The binder covers a patch on 6-carboxy-5,6,7,8-tetrahydropterin synthase formed by neighboring strands, nearby loops and a little helix. The strands expose hydrophobic and polar side chains, and the loops add charges of both signs.

Target sequence: MYQLAICRDFIAQHYLVGGDWGAENQRHSHHYRVEIQIEHDRLDSHGYLIDIVDLENALSAVIERFKDVTLNDLSEFDGLNPSLEHFARIIHEGLQSRLDFGEQKLIVKLWENERDWAGYRE

Starting binder, 68 residues: QEVYVTDSELNFILYEAAEKGQSKEAAYNRFYNLFEGQPYYYRYKTRRVSKEQFLYYFDYYRYLYDNR

Structure prediction before any mutation:
Amino acid sequence: MYQLAICRDFIAQHYLVGGDWGAENQRHSHHYRVEIQIEHDRLDSHGYLIDIVDLENALSAVIERFKDVTLNDLSEFDGLNPSLEHFARIIHEGLQSRLDFGEQKLIVKLWENERDWAGYRE
Amino acid sequence: QEVYVTDSELNFILYEAAEKGQSKEAAYNRFYNLFEGQPYYYRYKTRRVSKEQFLYYFDYYRYLYDNR
């Protein structure tokens, strides 16, 4: 399998609902890191997976939606707790809406601190 | 006024401000708006950062970025 990955950092705010989460029930910021991985067993005729510039531009556009805002206020999170798991899936959906990955597998991994991450793949 | 941040949060704000050519005042306003009022005791390894310290760090990061 060939693999390609890119990473970006951003800050966004959220609060958890539907329970007693202590301090997490108050609006607060996380320094997120998102890693996008593409996997496929074949390269194109020029020896590439997806165009990395296109992938970087798509990821930047997705991040612009979420950076420096309170996730709870966004329609993508209507009826959803803005957990790390939900956010990883929502980022994945944002990328799928912006690029055609064809048969290549898109994998999202999202950190909310230096150690803890959640991921999404189909 | 002082806010509490981790080193990674502070460094990210400062680096991004330098990379994007953000003004000193805009960078500070963003920093303050993201972190003011958050209790420091539940966030591990935070430290206090005053406006004066932030502005000093901004100039330092700007210099480092311009000379990389």
């Amino acid at each position: 399998m060939y693999q390609l990955a890119i990473c970006r950092d951003f800050i966004a705010q959220h609060y958890l609902v539907g329970g007693d989460w202590g301090a997490e029930n108050q609006r607060h910021s996380h320094h997120y890191r998102v890693e996008i991985q593409i996997e496929h067993d074949r390269l194109d005729s020029h020896g590439y997976l997806i165009d990395i510039v296109d992938l970087e531009n798509a990821l930047s556009a997705v991040i612009e939606r979420f950076k420096d805002v309170t996730l709870n206020d966004l329609s993508e999170f209507d009826g959803l707790n803005p957990s790390l798991e939900h956010f990883a899936r929502i980022i994945h959906e944002g990328l799928q809406s912006r690029l055609d990955f064809g048969e290549q597998k898109l994998i999202v991994k999202l950190w909310e601190n230096e150690r803890d991450w959640a991921g999404y793949r189909e | 006024q002082e806010v509490y941040v981790t080193d990674s949060e502070l460094n990210f704000i400062l680096y991004e401000a330098a990379e994007k050519g953000q003004s000193k005042e805009a960078a500070y306003n963003r920093f303050y708006n993201l972190f003011e009022g958050q209790p420091y005791y539940y966030r591990y390894k935070t430290r206090r950062v005053s406006k004066e310290q932030f502005l000093y760090y901004f100039d330092y990061y700007r210099y480092l970025y311009d000379n990389r």

All structures and changes in binding described here come from calculation, and none has been checked by experiment. Each candidate carries replacements in the binder and is compared with the parent sequence, the best design up to that point.

What follows from changing Arg30 to Lys and Phe35 to Val?

Prediction: The calculation strongly disfavors this candidate. In the parent's second helix, Arg30 forms a salt bridge with target Asp68, and Phe35 rests against target Ile11 and Ser29. Lys keeps the charge with less reach, while Val offers much less hydrophobic surface. Either could matter, but the candidate has no reliable modelled placement.

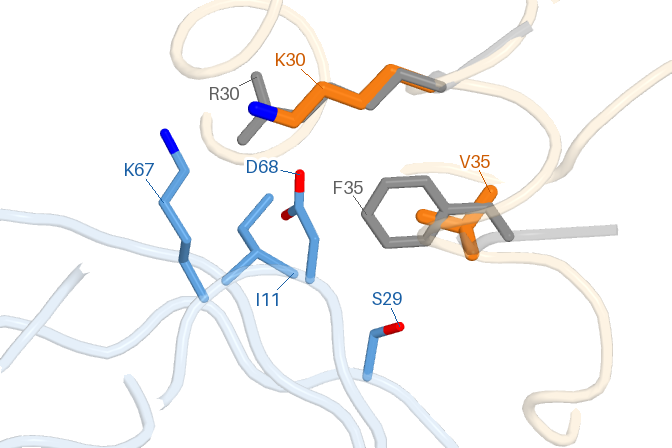
Arg30 to Lys and Phe35 to Val are overlaid on the parent near target Ile11, Ser29 and Asp68, with old side chains gray, new ones orange and target residues blue. These views use one predicted model apiece and draw its polar contacts as dashes; the text follows the consensus of the predictions, so the two can differ.

How does the binder fare with Phe12 to His and Leu34 to Arg?

Prediction: The pair is disfavored. Phe12, in the first helix, lies across target Asp9, Phe10, Ile11 and His31, while Leu34 meets target Ile11, Gln13 and Asp68. The new arrangement is uncertain, but polar groups probably suit the surroundings of Ile11 poorly.

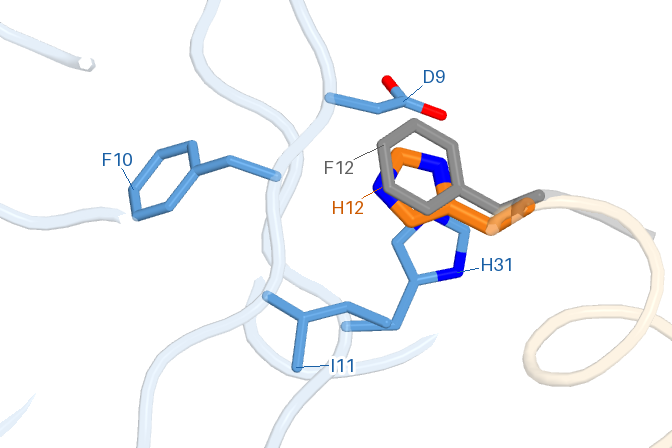
Phe12 to His is overlaid on the parent beside target Asp9, Phe10, Ile11 and His31.

What about Phe12 to Leu, Glu16 to Ile and Tyr42 to Phe?

Prediction: These are disfavored, and the complex cannot be modelled with confidence. Leu stays hydrophobic but lacks Phe12's flat ring. Glu16 only grazes target Lys67, though Ile removes a complementary charge. Loop residue Tyr42, which touches target Ala23, loses its hydroxyl. The effects cannot be separated.

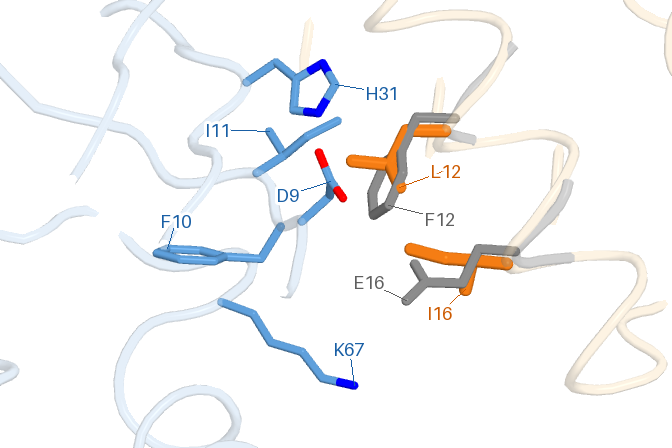
Phe12 to Leu and Glu16 to Ile appear with target Phe10, Ile11, His31 and Lys67.

What happens with Leu34 to Lys and Phe35 to Ile?

Prediction: The calculation disfavors them by a wide margin. Both original side chains cover target Ile11. Putting a charge at one position and removing the ring at the other plausibly spoils that cover, although no dependable structure emerges.

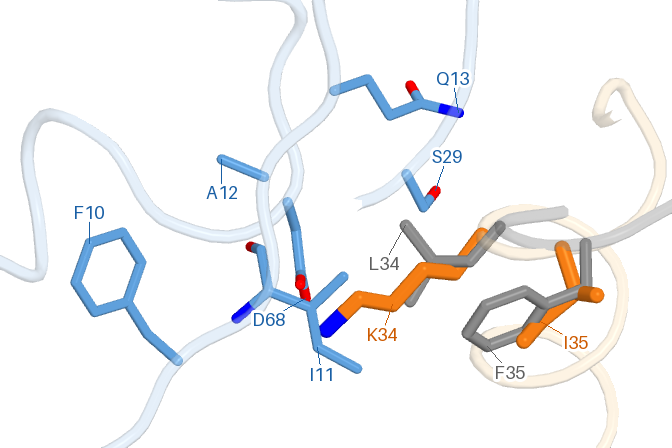
Leu34 to Lys and Phe35 to Ile are overlaid on the parent near target Ile11, Gln13, Ser29 and Asp68.

How do Phe12 to His, Lys20 to Tyr and Arg30 to Tyr compare with the parent sequence?

Prediction: They are heavily disfavored, with the binder's position unresolved. Lys20, in the first helix, sits near the like charge of target Lys67, so a neutral residue might ease repulsion. Any relief is apparently outweighed by other effects, perhaps the altered ring at 12 and the lost charge at 30.

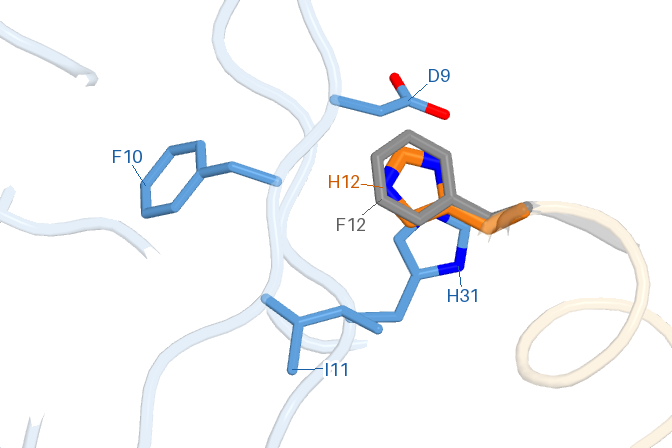
Phe12 to His is superimposed on the parent among target Asp9, Phe10, Ile11 and His31.

What is the effect of Phe12 to Leu with Arg30 to Phe?

Prediction: This candidate is strongly disfavored and finds no trustworthy placement. Phe cannot form Arg30's salt bridge with target Asp68, and Leu probably covers the target's strands less fully than Phe12.

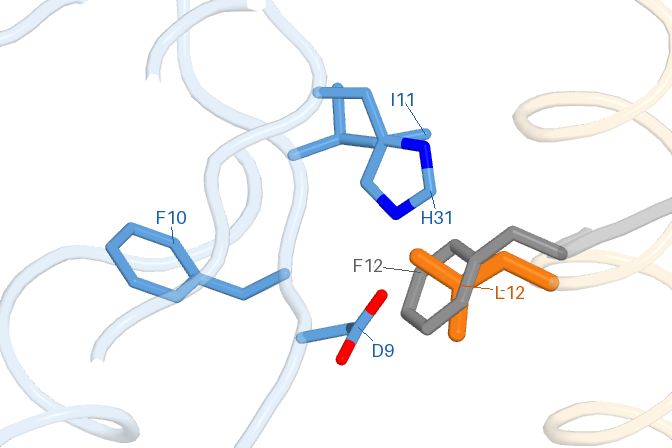
Phe12 to Leu is shown with target Asp9, Phe10, Ile11 and His31.

How do Phe12 to Thr, Arg30 to His and Phe35 to Val fare together?

Prediction: The calculation strongly disfavors the combination. The aromatic rings beside target Ile11 give way to small branched side chains, and the short, mostly neutral His is an unlikely partner for target Asp68. These remain inferences, since the binding geometry is uncertain.

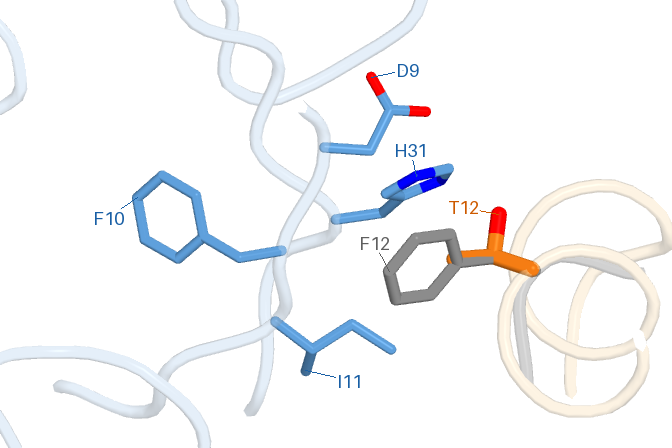
Phe12 to Thr is overlaid on the parent near target Asp9, Phe10, Ile11 and His31.

What results from Lys20 to Glu and Arg30 to Tyr?

Prediction: The result is heavily disfavored, with no credible model of the complex. Glu could attract target Lys67, but Tyr gives up the charge that pairs with target Asp68. This suggests that the existing salt bridge matters more than the nearby repulsion, though neither replacement is tested alone.

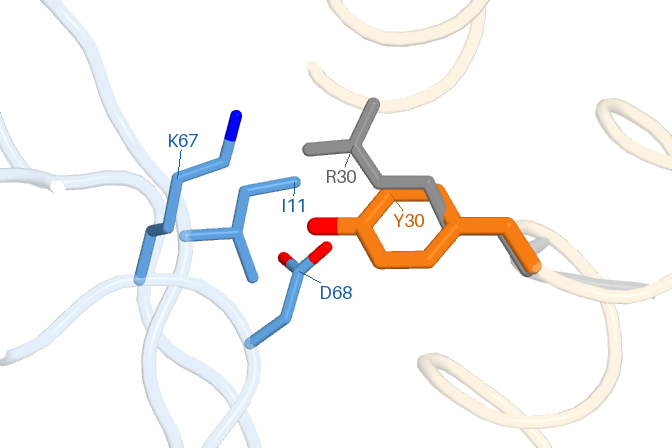
Arg30 to Tyr is superimposed on the parent with target Ile11, Lys67 and Asp68.

What comes of Tyr4 to Arg, Glu36 to Ser and Thr46 to Ile?

Prediction: This candidate is favored and becomes the parent sequence. Position 4 lies in the binder's first strand, and 36 and 46 lie in loops. None touches the target consistently before or after, so the contacts do not explain the gain.

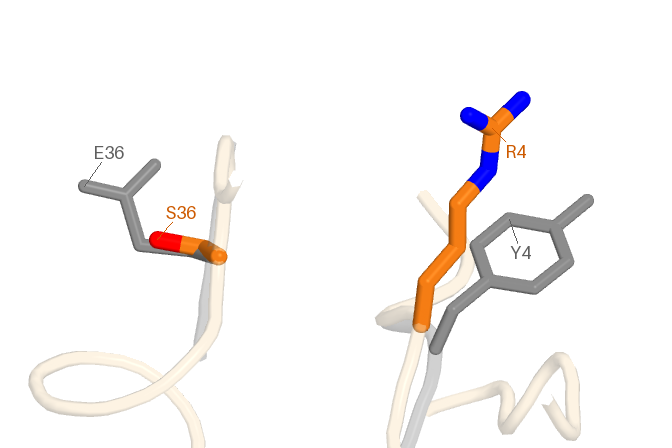
Glu36 to Ser and Tyr4 to Arg are shown, with no target residue close enough to draw.

How does the calculation treat Asn11 to Asp and Arg47 to Gly?

Prediction: It strongly disfavors them and cannot place the binder reliably. Neither original residue has a lasting target contact to account for this. Flexible Gly in the second strand, or a new charge in the first helix, might unsettle the binder's own fold.

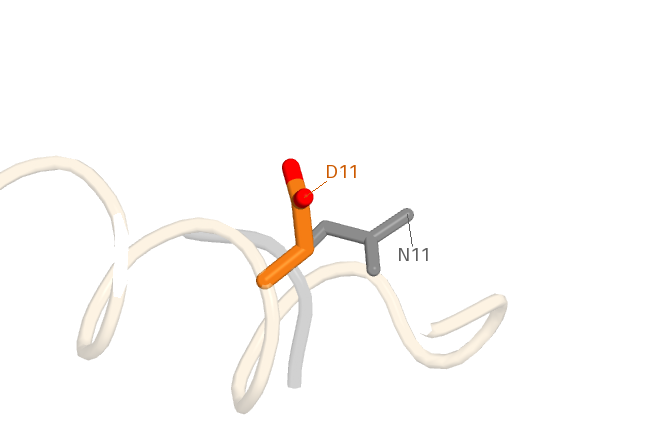
Asn11 to Asp is shown, with no target residue within drawing range.

What happens with Ser8 to His and Arg43 to Ile?

Prediction: The pair is disfavored. Ser8, in the first helix, only brushes target His31 and Glu114, whereas His lies against Glu114 and hydrogen-bonds to it. Loop position 43 has no stable target contact either way. However, binder Gln38 loses its hydrogen bond to target Ser29, so the new bond may come at the expense of a more useful one.

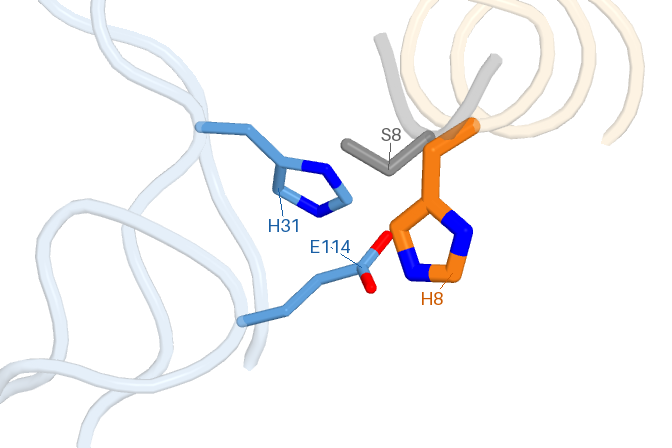
Ser8 to His appears beside target His31 and Glu114.

What about Glu9 to Ser and Ile13 to Val?

Prediction: They are disfavored by a large margin, leaving the binding arrangement in doubt. In the parent's first helix, Glu9 lightly touches target Ser29 and His31, and Ile13 leans on target Ile11. Both replacements are shorter and less inclined to form helix, which may weaken this face.

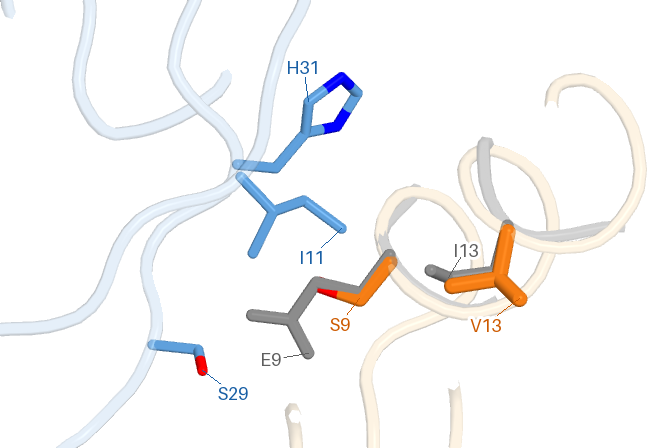
Glu9 to Ser and Ile13 to Val are overlaid on the parent near target Ile11, Ser29 and His31.

What follows from Tyr15 to Arg and Gln22 to Arg?

Prediction: The calculation favors this candidate, making it the parent sequence. Tyr15, in the first helix, has no regular target partner, but Arg forms a salt bridge with target Asp9. Loop position 22 still makes no steady contact. Binder Ile13 loses touch with target Ile11, and Leu34 with target Gln13. The new charge pair plausibly outweighs these losses, though Arg22 may also contribute.

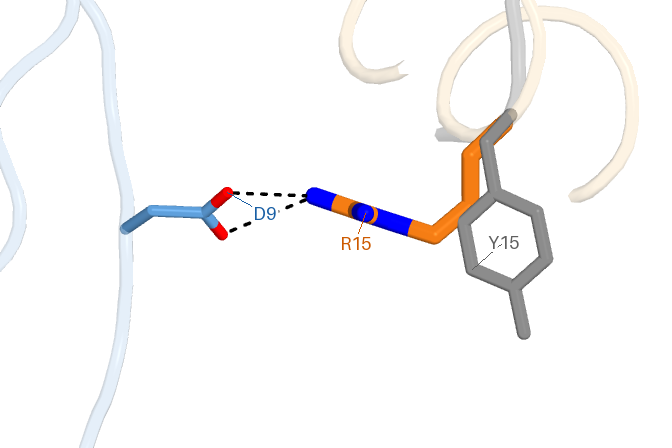
Tyr15 to Arg is shown with target Asp9.

How does the binder fare with Asp7 to Met, Glu9 to Lys and Gln38 to Asn?

Prediction: This set is strongly disfavored, and no convincing complex emerges. In the first helix, Asp7 skims target Glu114 and Glu9 skims target His31. Loop residue Gln38 lies against target His28 and Ser29, hydrogen-bonding to the Ser29 backbone. The cause could be the loss of acidic side chains, the shorter amide, or their combination.

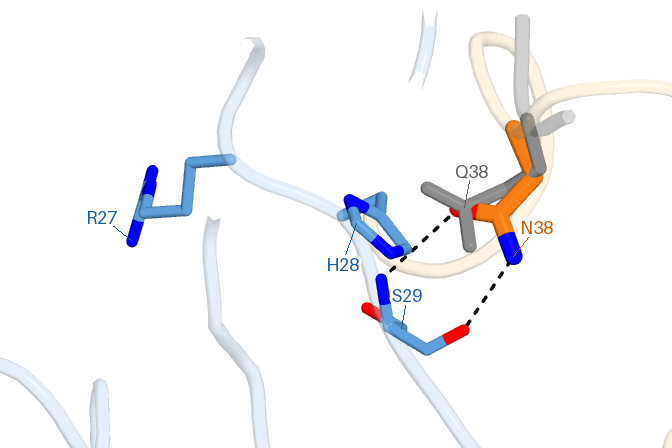
Gln38 to Asn appears with target Arg27, His28 and Ser29.

What is the effect of Gln38 to Asn with Arg48 to Glu?

Prediction: These replacements are favored and enter the parent sequence. Asn38 gives up Gln's packing but hydrogen-bonds to both the backbone and side chain of target Ser29. Position 48, in the second strand, has no persistent target contact. The backbone of binder Leu34 regains a hydrogen bond to target Gln13, and Tyr44 gains one to target Asn113. The shorter amide may seat the loop better, although Glu48 could share the credit. The previous candidate's setback therefore probably involves position 7 or 9.

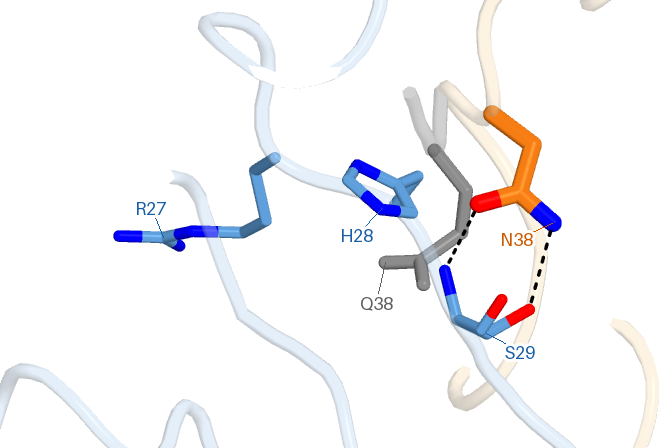
Gln38 to Asn is shown near target Arg27, His28 and Ser29, with the old binder superimposed on the new complex.

What results from Arg30 to Asn, Leu34 to Thr and Tyr44 to Asn?

Prediction: The calculation disfavors this candidate, so the parent stays. Asn30 loses the salt bridge to target Asp68. Thr34 still meets target Ile11 but leaves Asp68, and its backbone hydrogen bond moves from target Gln13 to Ser29. Tyr44 lies against target His30 and Asn113, whereas Asn44 only grazes Asn113 and Arg115. The binder shifts: its Ser8 trades target His31 for hydrogen bonds with Glu114, while Glu9 and Asn38 lose bonds to the target's Ser29 side chain. The shorter replacements seem unable to hold the original seating.

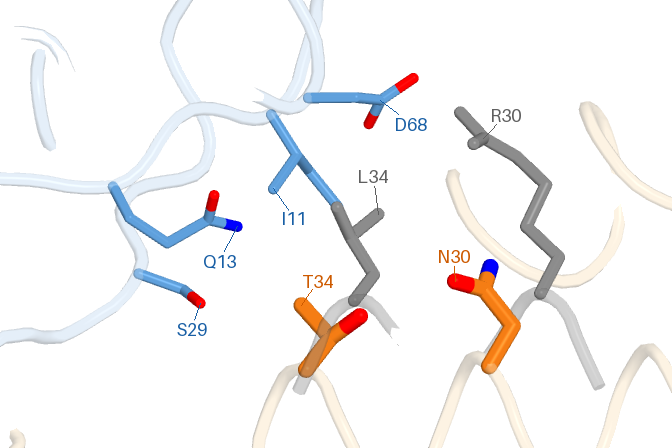
Leu34 to Thr and Arg30 to Asn appear with target Ile11, Gln13, Ser29 and Asp68.

The best design overall carries Tyr4 to Arg, Tyr15 to Arg, Gln22 to Arg, Glu36 to Ser, Gln38 to Asn, Thr46 to Ile and Arg48 to Glu. The calculation strongly favors it over the start and models its interface with confidence.

Final binder: QEVRVTDSELNFILREAAEKGRSKEAAYNRFYNLFSGNPYYYRYKIREVSKEQFLYYFDYYRYLYDNR

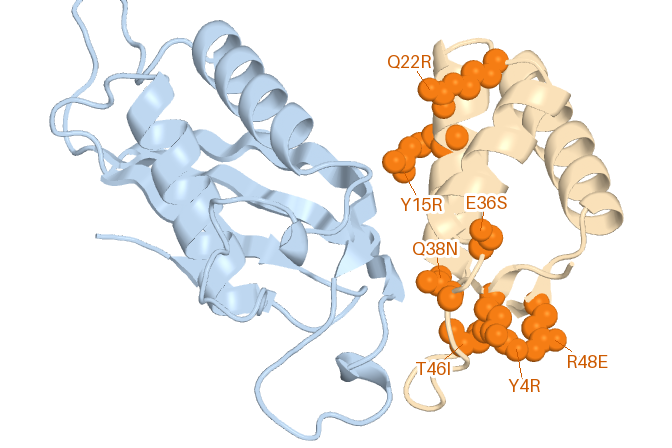
The whole final complex shows the target pale blue, the binder pale orange and the changed side chains as orange spheres.

For this target, the predictions favor large hydrophobic side chains around its Ile11, supplied by binder Phe12, Leu34 and Phe35. They favor long, positive side chains facing its acids: Arg15 for Asp9 and Arg30 for Asp68. Polar partners suit the remaining strand surface, with binder Glu9 and Asn38 bonding to target Ser29 and binder Ser8 to target His31. In the binder's loop, Pro39 rests against target Gln26 and His28, while Tyr41 and Tyr44 combine ring contact with hydrogen bonds to target Glu24 and Asn113.

Although replacements always come in groups, the predictions argue against shrinking or charging the hydrophobic cluster, replacing Arg30, or gaining contact with target Glu114 at the cost of bonds to Ser29.